Changing a minibinder against a cyanobacterial phosphatase domain

The surface this binder covers is a group of helices and neighbouring loops on a tyrosine specific protein phosphatases domain-containing protein from Cyanobacteriota. It offers a mix of hydrophobic and charged side chains.

Target: MSWVIPGKLAVGGSPQPGDSAVLAQANIRVVLSLCANSEEPLPEDVSQSFRCLRLVLPDSHYRSEMKPSQLMAAVDMIQHSIEHHLPIYVHCLAGIERSPTVCIAYLCRYRNLELWEALNWLKQVHPLSMPTESQLRAVLALLREYPYPQDRKIKT

Starting binder, 86 residues: MPLSPAERERRRLEEIFFANYRRERPAWLRGRRARRRASGGLREQIQALIEAWQRELRALGADPDSVGHVEANDRFVERLEALTGE

Structure prediction before any mutation:
Amino acid sequence: MSWVIPGKLAVGGSPQPGDSAVLAQANIRVVLSLCANSEEPLPEDVSQSFRCLRLVLPDSHYRSEMKPSQLMAAVDMIQHSIEHHLPIYVHCLAGIERSPTVCIAYLCRYRNLELWEALNWLKQVHPLSMPTESQLRAVLALLREYPYPQDRKIKT
Amino acid sequence: MPLSPAERERRRLEEIFFANYRRERPAWLRGRRARRRASGGLREQIQALIEAWQRELRALGADPDSVGHVEANDRFVERLEALTGE
Repeated sequence: MSWVIPGKLAVGGSPQPGDSAVLAQANIRVVLSLCANSEEPLPEDVSQSFRCLRLVLPDSHYRSEMKPSQLMAAVDMIQHSIEHHLPIYVHCLAGIERSPTVCIAYLCRYRNLELWEALNWLKQVHPLSMPTESQLRAVLALLREYPYPQDRKIKT
Repeated sequence: MPLSPAERERRRLEEIFFANYRRERPAWLRGRRARRRASGGLREQIQALIEAWQRELRALGADPDSVGHVEANDRFVERLEALTGE
């Protein structure tokens, strides 16, 4: 687990049995799984102890492209959790591609970072971060399809 | 409809970025072990930034929904940019 935004947003791979203690000590309230349950189900201690959300994103092995609407849904789940003061852990299987990509998209969309700034931040806080070019292009597509509004998102 | 001059320039910069990323990503994979050891020092810098941010929030009081807390979070993001721009 790596903090992307301290006390608010953490990133990593699939929780292992016994990780409920680590996540609880970090004050995590929400776990967002980006991998399918068939890839790796959550351990019972985690699934019983936290609010668990699942939004499956395509992995790079099947050349399925990550859609801007899928990314935006994940990014909005993160923003909603943070706005309600619920620290959130976002993970995929290995914490290398999908969960760093979602965090990069969040930083660009809601924290006004440029793509290369968000990517550089993820590499610093979570050195495992190795998004593919296709995944980073999906972030750019999200930003073009869902431009940051002039007013605050709180209205919705 | 054709892209605006500003949008055309942004897309040109994006293509330059991706050209560099294609060259650098394999180097990132090879250097990942060494950067993990060095990022222990980077993790210390990040931890210091976290602690400074938490001190700022404590100075603003206990109300996590205040405008001051929102501004402190925005400053934290700016400080992240400064750290990454070095």

All structures and effects here come from computation, not from experiment. Each mutant is built from and compared with the best design so far, called the reference. Changes are always in the binder.

1. Phe18Thr puts a small polar residue in place of an aromatic one in the first helix. The starting design has no reliable placement on the target, so Phe18 has no known partners. The sequence containing Phe18Thr is predicted to bind more loosely. Its placement is also uncertain, so contacts cannot explain the loss.

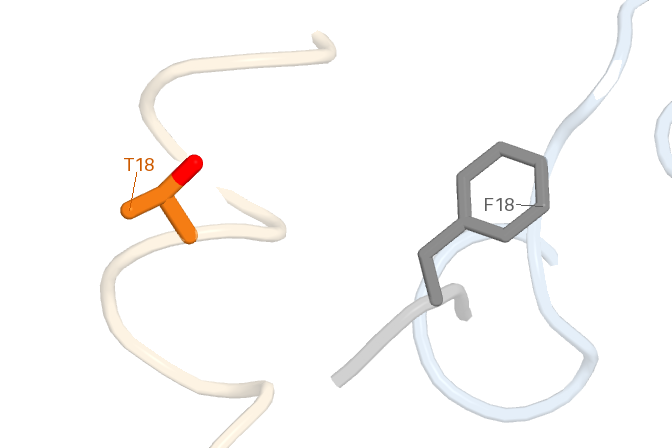
Phe18Thr, with the old side chain gray and the new one orange; target residues, blue in close-ups, are too distant to appear. These views use one predicted model apiece and draw its polar contacts as dashes; a bond that most other predictions lack is treated as absent in the text.

2. Glu14Ile makes an acidic position in the same helix hydrophobic, again with no dependable contacts to start from. Predicted affinity is reduced. The binder still finds no settled position, leaving the cause open.

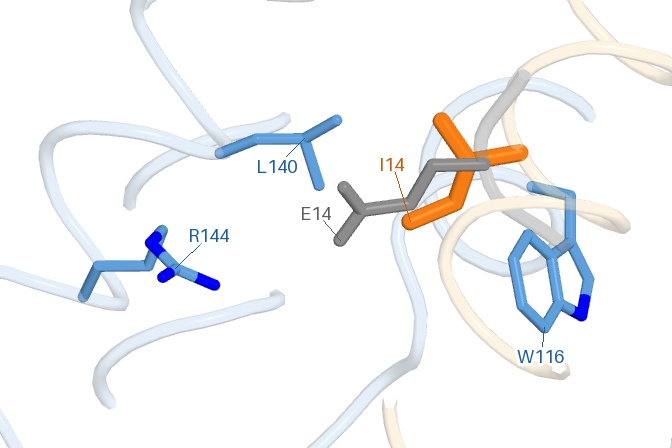
Glu14Ile with target Trp116, Leu140 and Arg144.

3. Val67Glu adds a charge in a binder loop, where the valine's contacts are likewise unknown. With this change, binding is expected to go up, and the mutant becomes the reference. The complex now has a credible arrangement, yet Glu67 makes no lasting contact with the target. Any benefit is probably indirect, perhaps through the binder's own conformation.

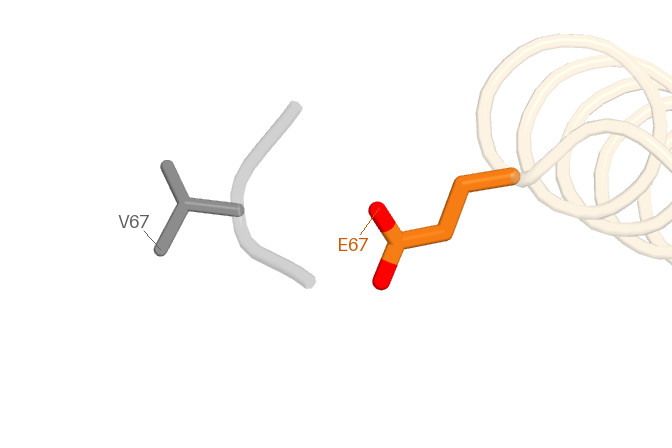
Val67Glu, with the old binder overlaid on the new pose and no target residue close enough to draw.

4. Tyr21Met removes a first-helix ring that rests against target Leu119, Met130, Pro131 and Leu136 and hydrogen-bonds to the Pro131 backbone. This variant is modelled as much the weaker binder, and its placement becomes unreliable. Methionine is hydrophobic, but it lacks both the flat ring and the hydroxyl, either of which could matter.

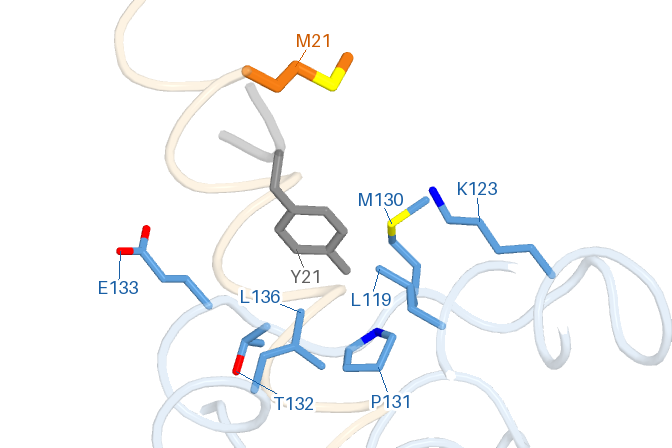
Tyr21Met overlaid on the earlier pose, with target residues including Leu119, Met130, Pro131 and Leu136.

5. Glu15Trp replaces a first-helix glutamate that forms a salt bridge with target Arg137. On this prediction, it would make binding weaker. The model no longer places the binder with confidence, plausibly because a bulky neutral ring cannot replace the charge pairing.

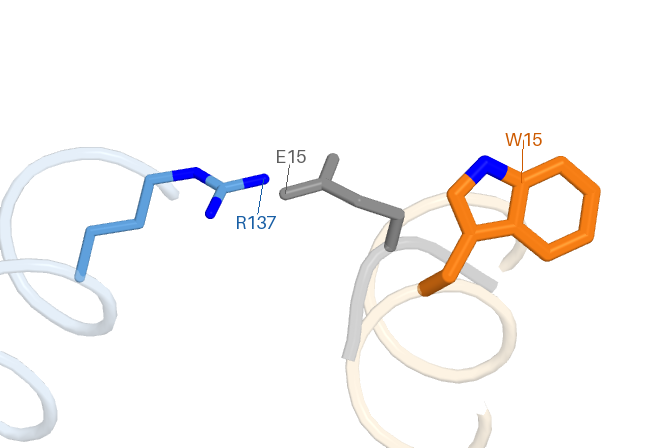
Glu15Trp with target Arg137.

6. Arg10Ala trims an arginine, early in the first helix, that pairs with Glu114 on a target loop. The alanine form is computed to perform far worse than the reference, with no clear docking position. Alanine suits a helix, so the missing reach and positive charge are the likelier cause.

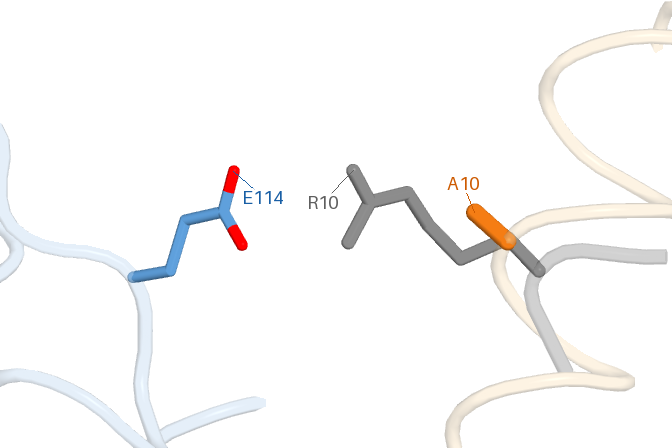
Arg10Ala with target Glu114.

7. Asn20Arg puts a long cation at a first-helix position that has no persistent target contact. The resulting sequence is predicted to bind more loosely, and its pose is doubtful. No lost contact accounts for this, though extra positive charge on an arginine-rich helix may be unhelpful.

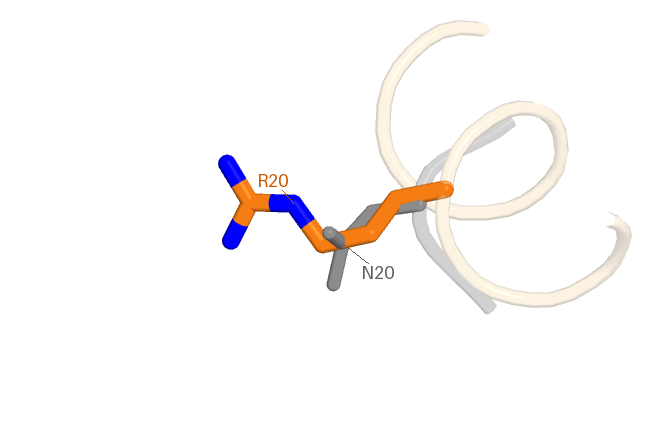
Asn20Arg, with no target residue close enough to draw.

8. Phe18Leu shrinks a side chain that, in the current reference, lies against target Glu133, Leu136, Arg137 and Leu140. Modelled affinity drops, and the binder loses its defined position. Leucine keeps the hydrophobic character but probably covers this stretch of target helix less fully than a ring does.

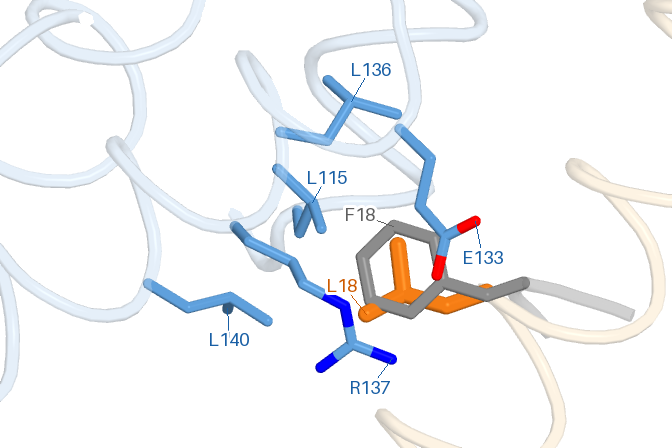
Phe18Leu with target Leu115, Glu133, Leu136, Arg137 and Leu140.

9. Phe18Tyr adds a hydroxyl to the same ring, amid the same target residues. If it is applied, binding is expected to go down sharply. No trustworthy pose remains, and the hydroxyl may be crowded or buried without a partner. Taken with threonine and leucine, this suggests a site selective for both shape and nonpolar character.

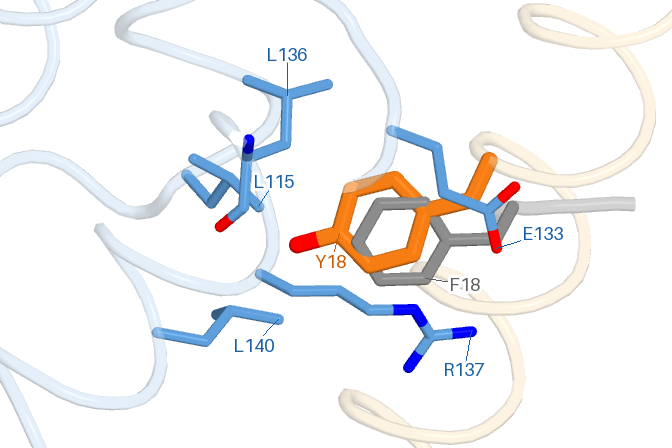
Phe18Tyr with target Leu115, Glu133, Leu136, Arg137 and Leu140.

10. Tyr21Phe keeps the ring that meets target Leu119, Met130, Pro131 and Leu136 but removes the hydroxyl that bonds to the Pro131 backbone. The variant is predicted to be a far weaker binder, without a dependable placement. Only the hydroxyl differs, so that hydrogen bond looks important, which also fits the methionine result.

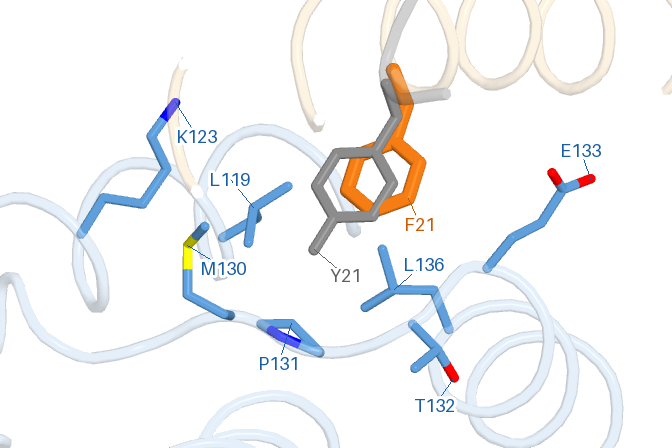
Tyr21Phe with target residues including Leu119, Met130, Pro131 and Leu136.

11. Glu14Ile is now made in the reference carrying Glu67, where Glu14 leans on target Leu140 and forms a salt bridge with Arg144. On this prediction, binding would be much weaker. The arrangement of the complex becomes uncertain. Isoleucine might suit the leucine, but it offers the arginine nothing, a likely reason it falls short in both backgrounds.

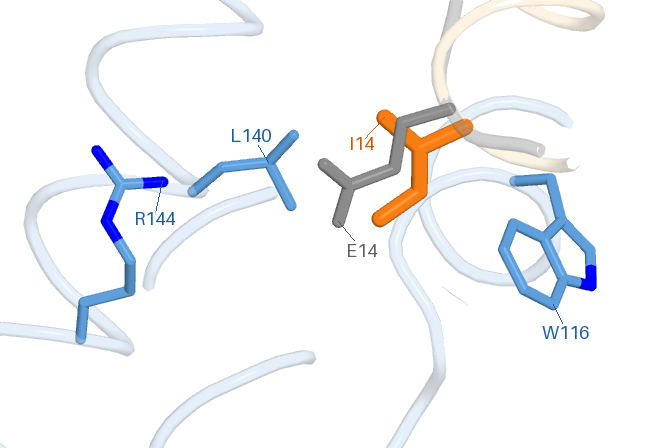
Glu14Ile with target Trp116, Leu140 and Arg144.

12. Glu15Tyr exchanges the acidic partner of target Arg137 for a polar aromatic residue. In the model, this form performs far worse than the reference and cannot be placed reliably. Aromatic rings can stack against arginine, but the tyrosine and tryptophan results both suggest that a carboxylate serves better here.

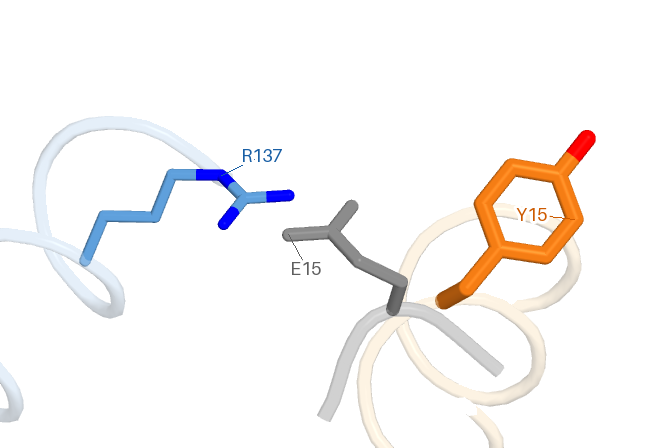
Glu15Tyr with target Arg137.

13. Arg32Gln neutralizes a residue far along the first helix that only grazes target Ile96 and Leu128. The sequence containing it is predicted to bind about as tightly, so the reference stays. Gln32 just brushes Leu128, and the arginine's slight contacts seem to contribute little.

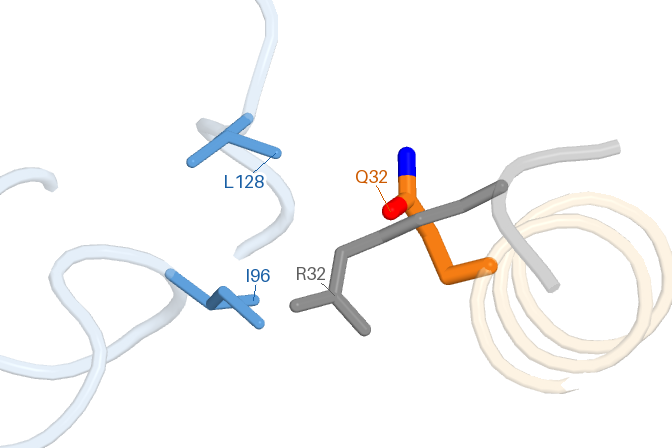
Arg32Gln with target Ile96 and Leu128.

14. Gly31Ala adds a methyl group at the neighbouring helix position, where glycine has no consistent target contact. Computed affinity improves, and this mutant becomes the reference. Ala31 makes no regular contact either. Alanine favors helical structure much more than glycine does, so a steadier helix is a reasonable explanation.

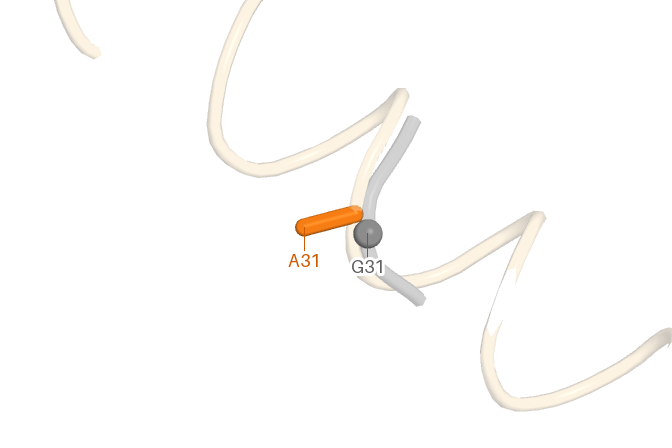
Gly31Ala, with no target residue close enough to draw.

15. Asp65Glu lengthens an acidic loop residue that does not stay in touch with the target. Binding is expected to remain essentially flat, and the change is not kept. Glu65 also lacks a stable target partner, and with the charge preserved there is probably little for the interface to register.

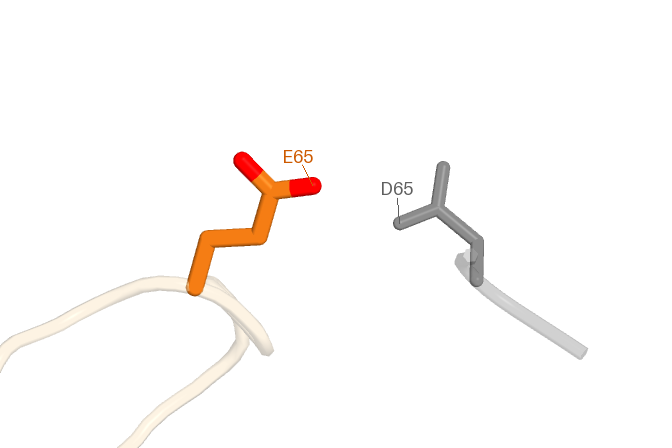
Asp65Glu, with the old binder overlaid on the new pose and no target residue close enough to draw.

16. Arg22Asn shortens a first-helix residue that lies along target Glu133 and forms a salt bridge with it, while sitting near the like-charged Arg137. This variant is modelled as the weaker binder, with an ill-defined position. Losing the Glu133 pairing apparently outweighs any relief from repulsion.

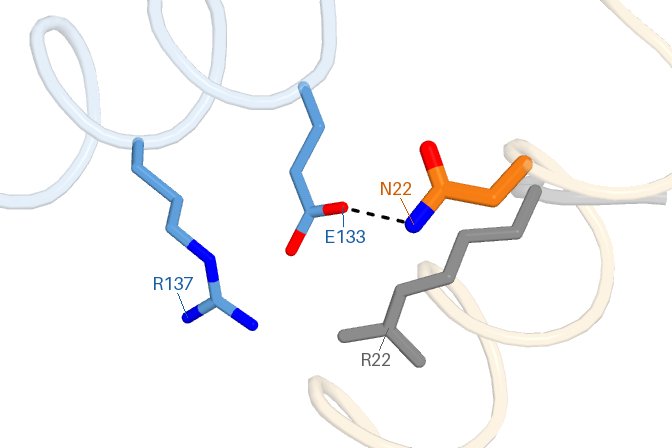
Arg22Asn with target Glu133 and Arg137.

17. Arg22Pro puts proline in place of that same partner of target Glu133. The prediction is for much weaker binding, and the pose is again unreliable. Like asparagine, proline gives up the salt bridge. It also lacks a backbone NH and may distort the helix right beside Tyr21, which could explain the larger loss.

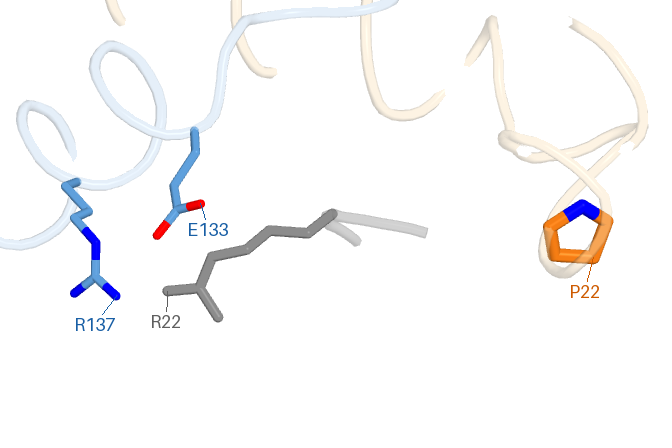
Arg22Pro overlaid on the earlier pose, with target Glu133 and Arg137.

18. Arg32Lys keeps the positive charge but removes the broad guanidinium group from a residue that, with Ala31 present, rests on target Ile96. The lysine form is predicted to perform far better than the reference and is kept. Lys32 hardly reaches Ile96, and the binder shifts on the target. Binder Leu13 and Glu14 gain contact with target Trp116, and Phe18 with Leu115, while Arg25 loses its packing against Pro131 and Trp28 against Leu128. The gain probably comes from this reseating, though the contacts do not show why lysine prompts it. Glutamine brought no such gain, but it was tried before Gly31Ala.

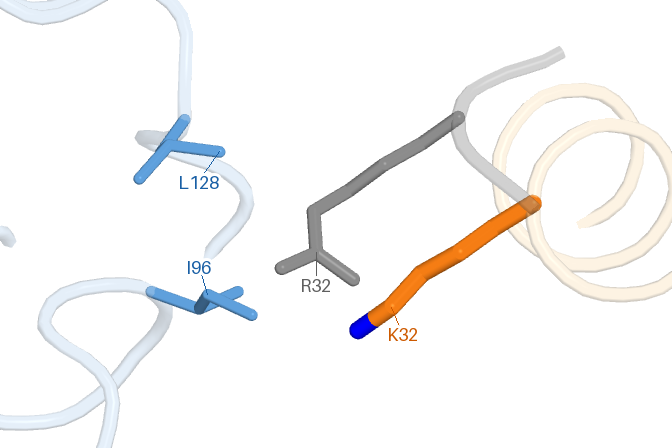
Arg32Lys with target Ile96 and Leu128.

The best design overall carries Val67Glu, Gly31Ala and Arg32Lys. It has a confidently modelled interface and is predicted to bind far better than the start, although none of the changed residues makes substantial target contact.

Final binder: MPLSPAERERRRLEEIFFANYRRERPAWLRAKRARRRASGGLREQIQALIEAWQRELRALGADPDSEGHVEANDRFVERLEALTGE

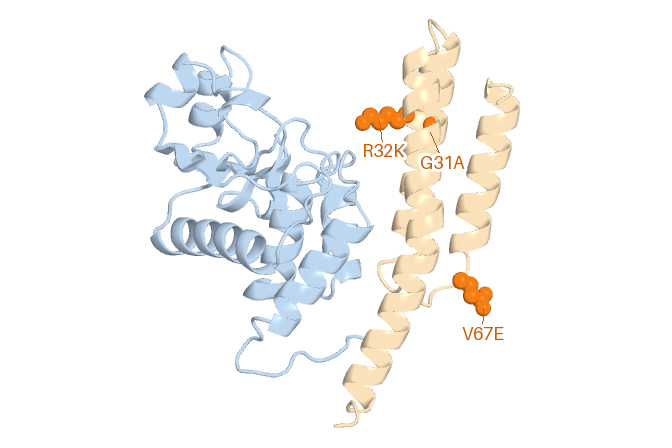
The final complex, with the target pale blue, the binder pale orange and the changed side chains as orange spheres.

For this target, the predictions favor a helix that lays aromatic residues across the hydrophobic patch. Binder position 18 prefers phenylalanine, against target Leu115, Leu136 and Leu140. Position 21 prefers tyrosine, with its hydroxyl reaching the Pro131 backbone. Binder Leu13, Phe17 and Trp28 extend the coverage to target Trp116, Leu119, Ile96 and Met130, while binder Arg58, Ala62 and Pro64 add contacts from the second helix and a loop. Those positions were not varied.

Around the patch, the predictions favor complementary charges: binder Arg10 for target Glu114, Glu14 for Arg144 and Arg22 for Glu133. Glutamate also beats the aromatic residues tried at position 15, although its Arg137 bridge is not seen in the final model. Binder Glu24 and Arg25, both untested, pair with target Lys123 and Glu97.

The models argue against neutralizing the tested charge pairs, altering the rings at 18 and 21 even conservatively, or placing arginine at 20 or proline at 22. At the margins and beyond, they favor alanine at 31, lysine at 32 and glutamate at 67, probably for how these shape and seat the binder.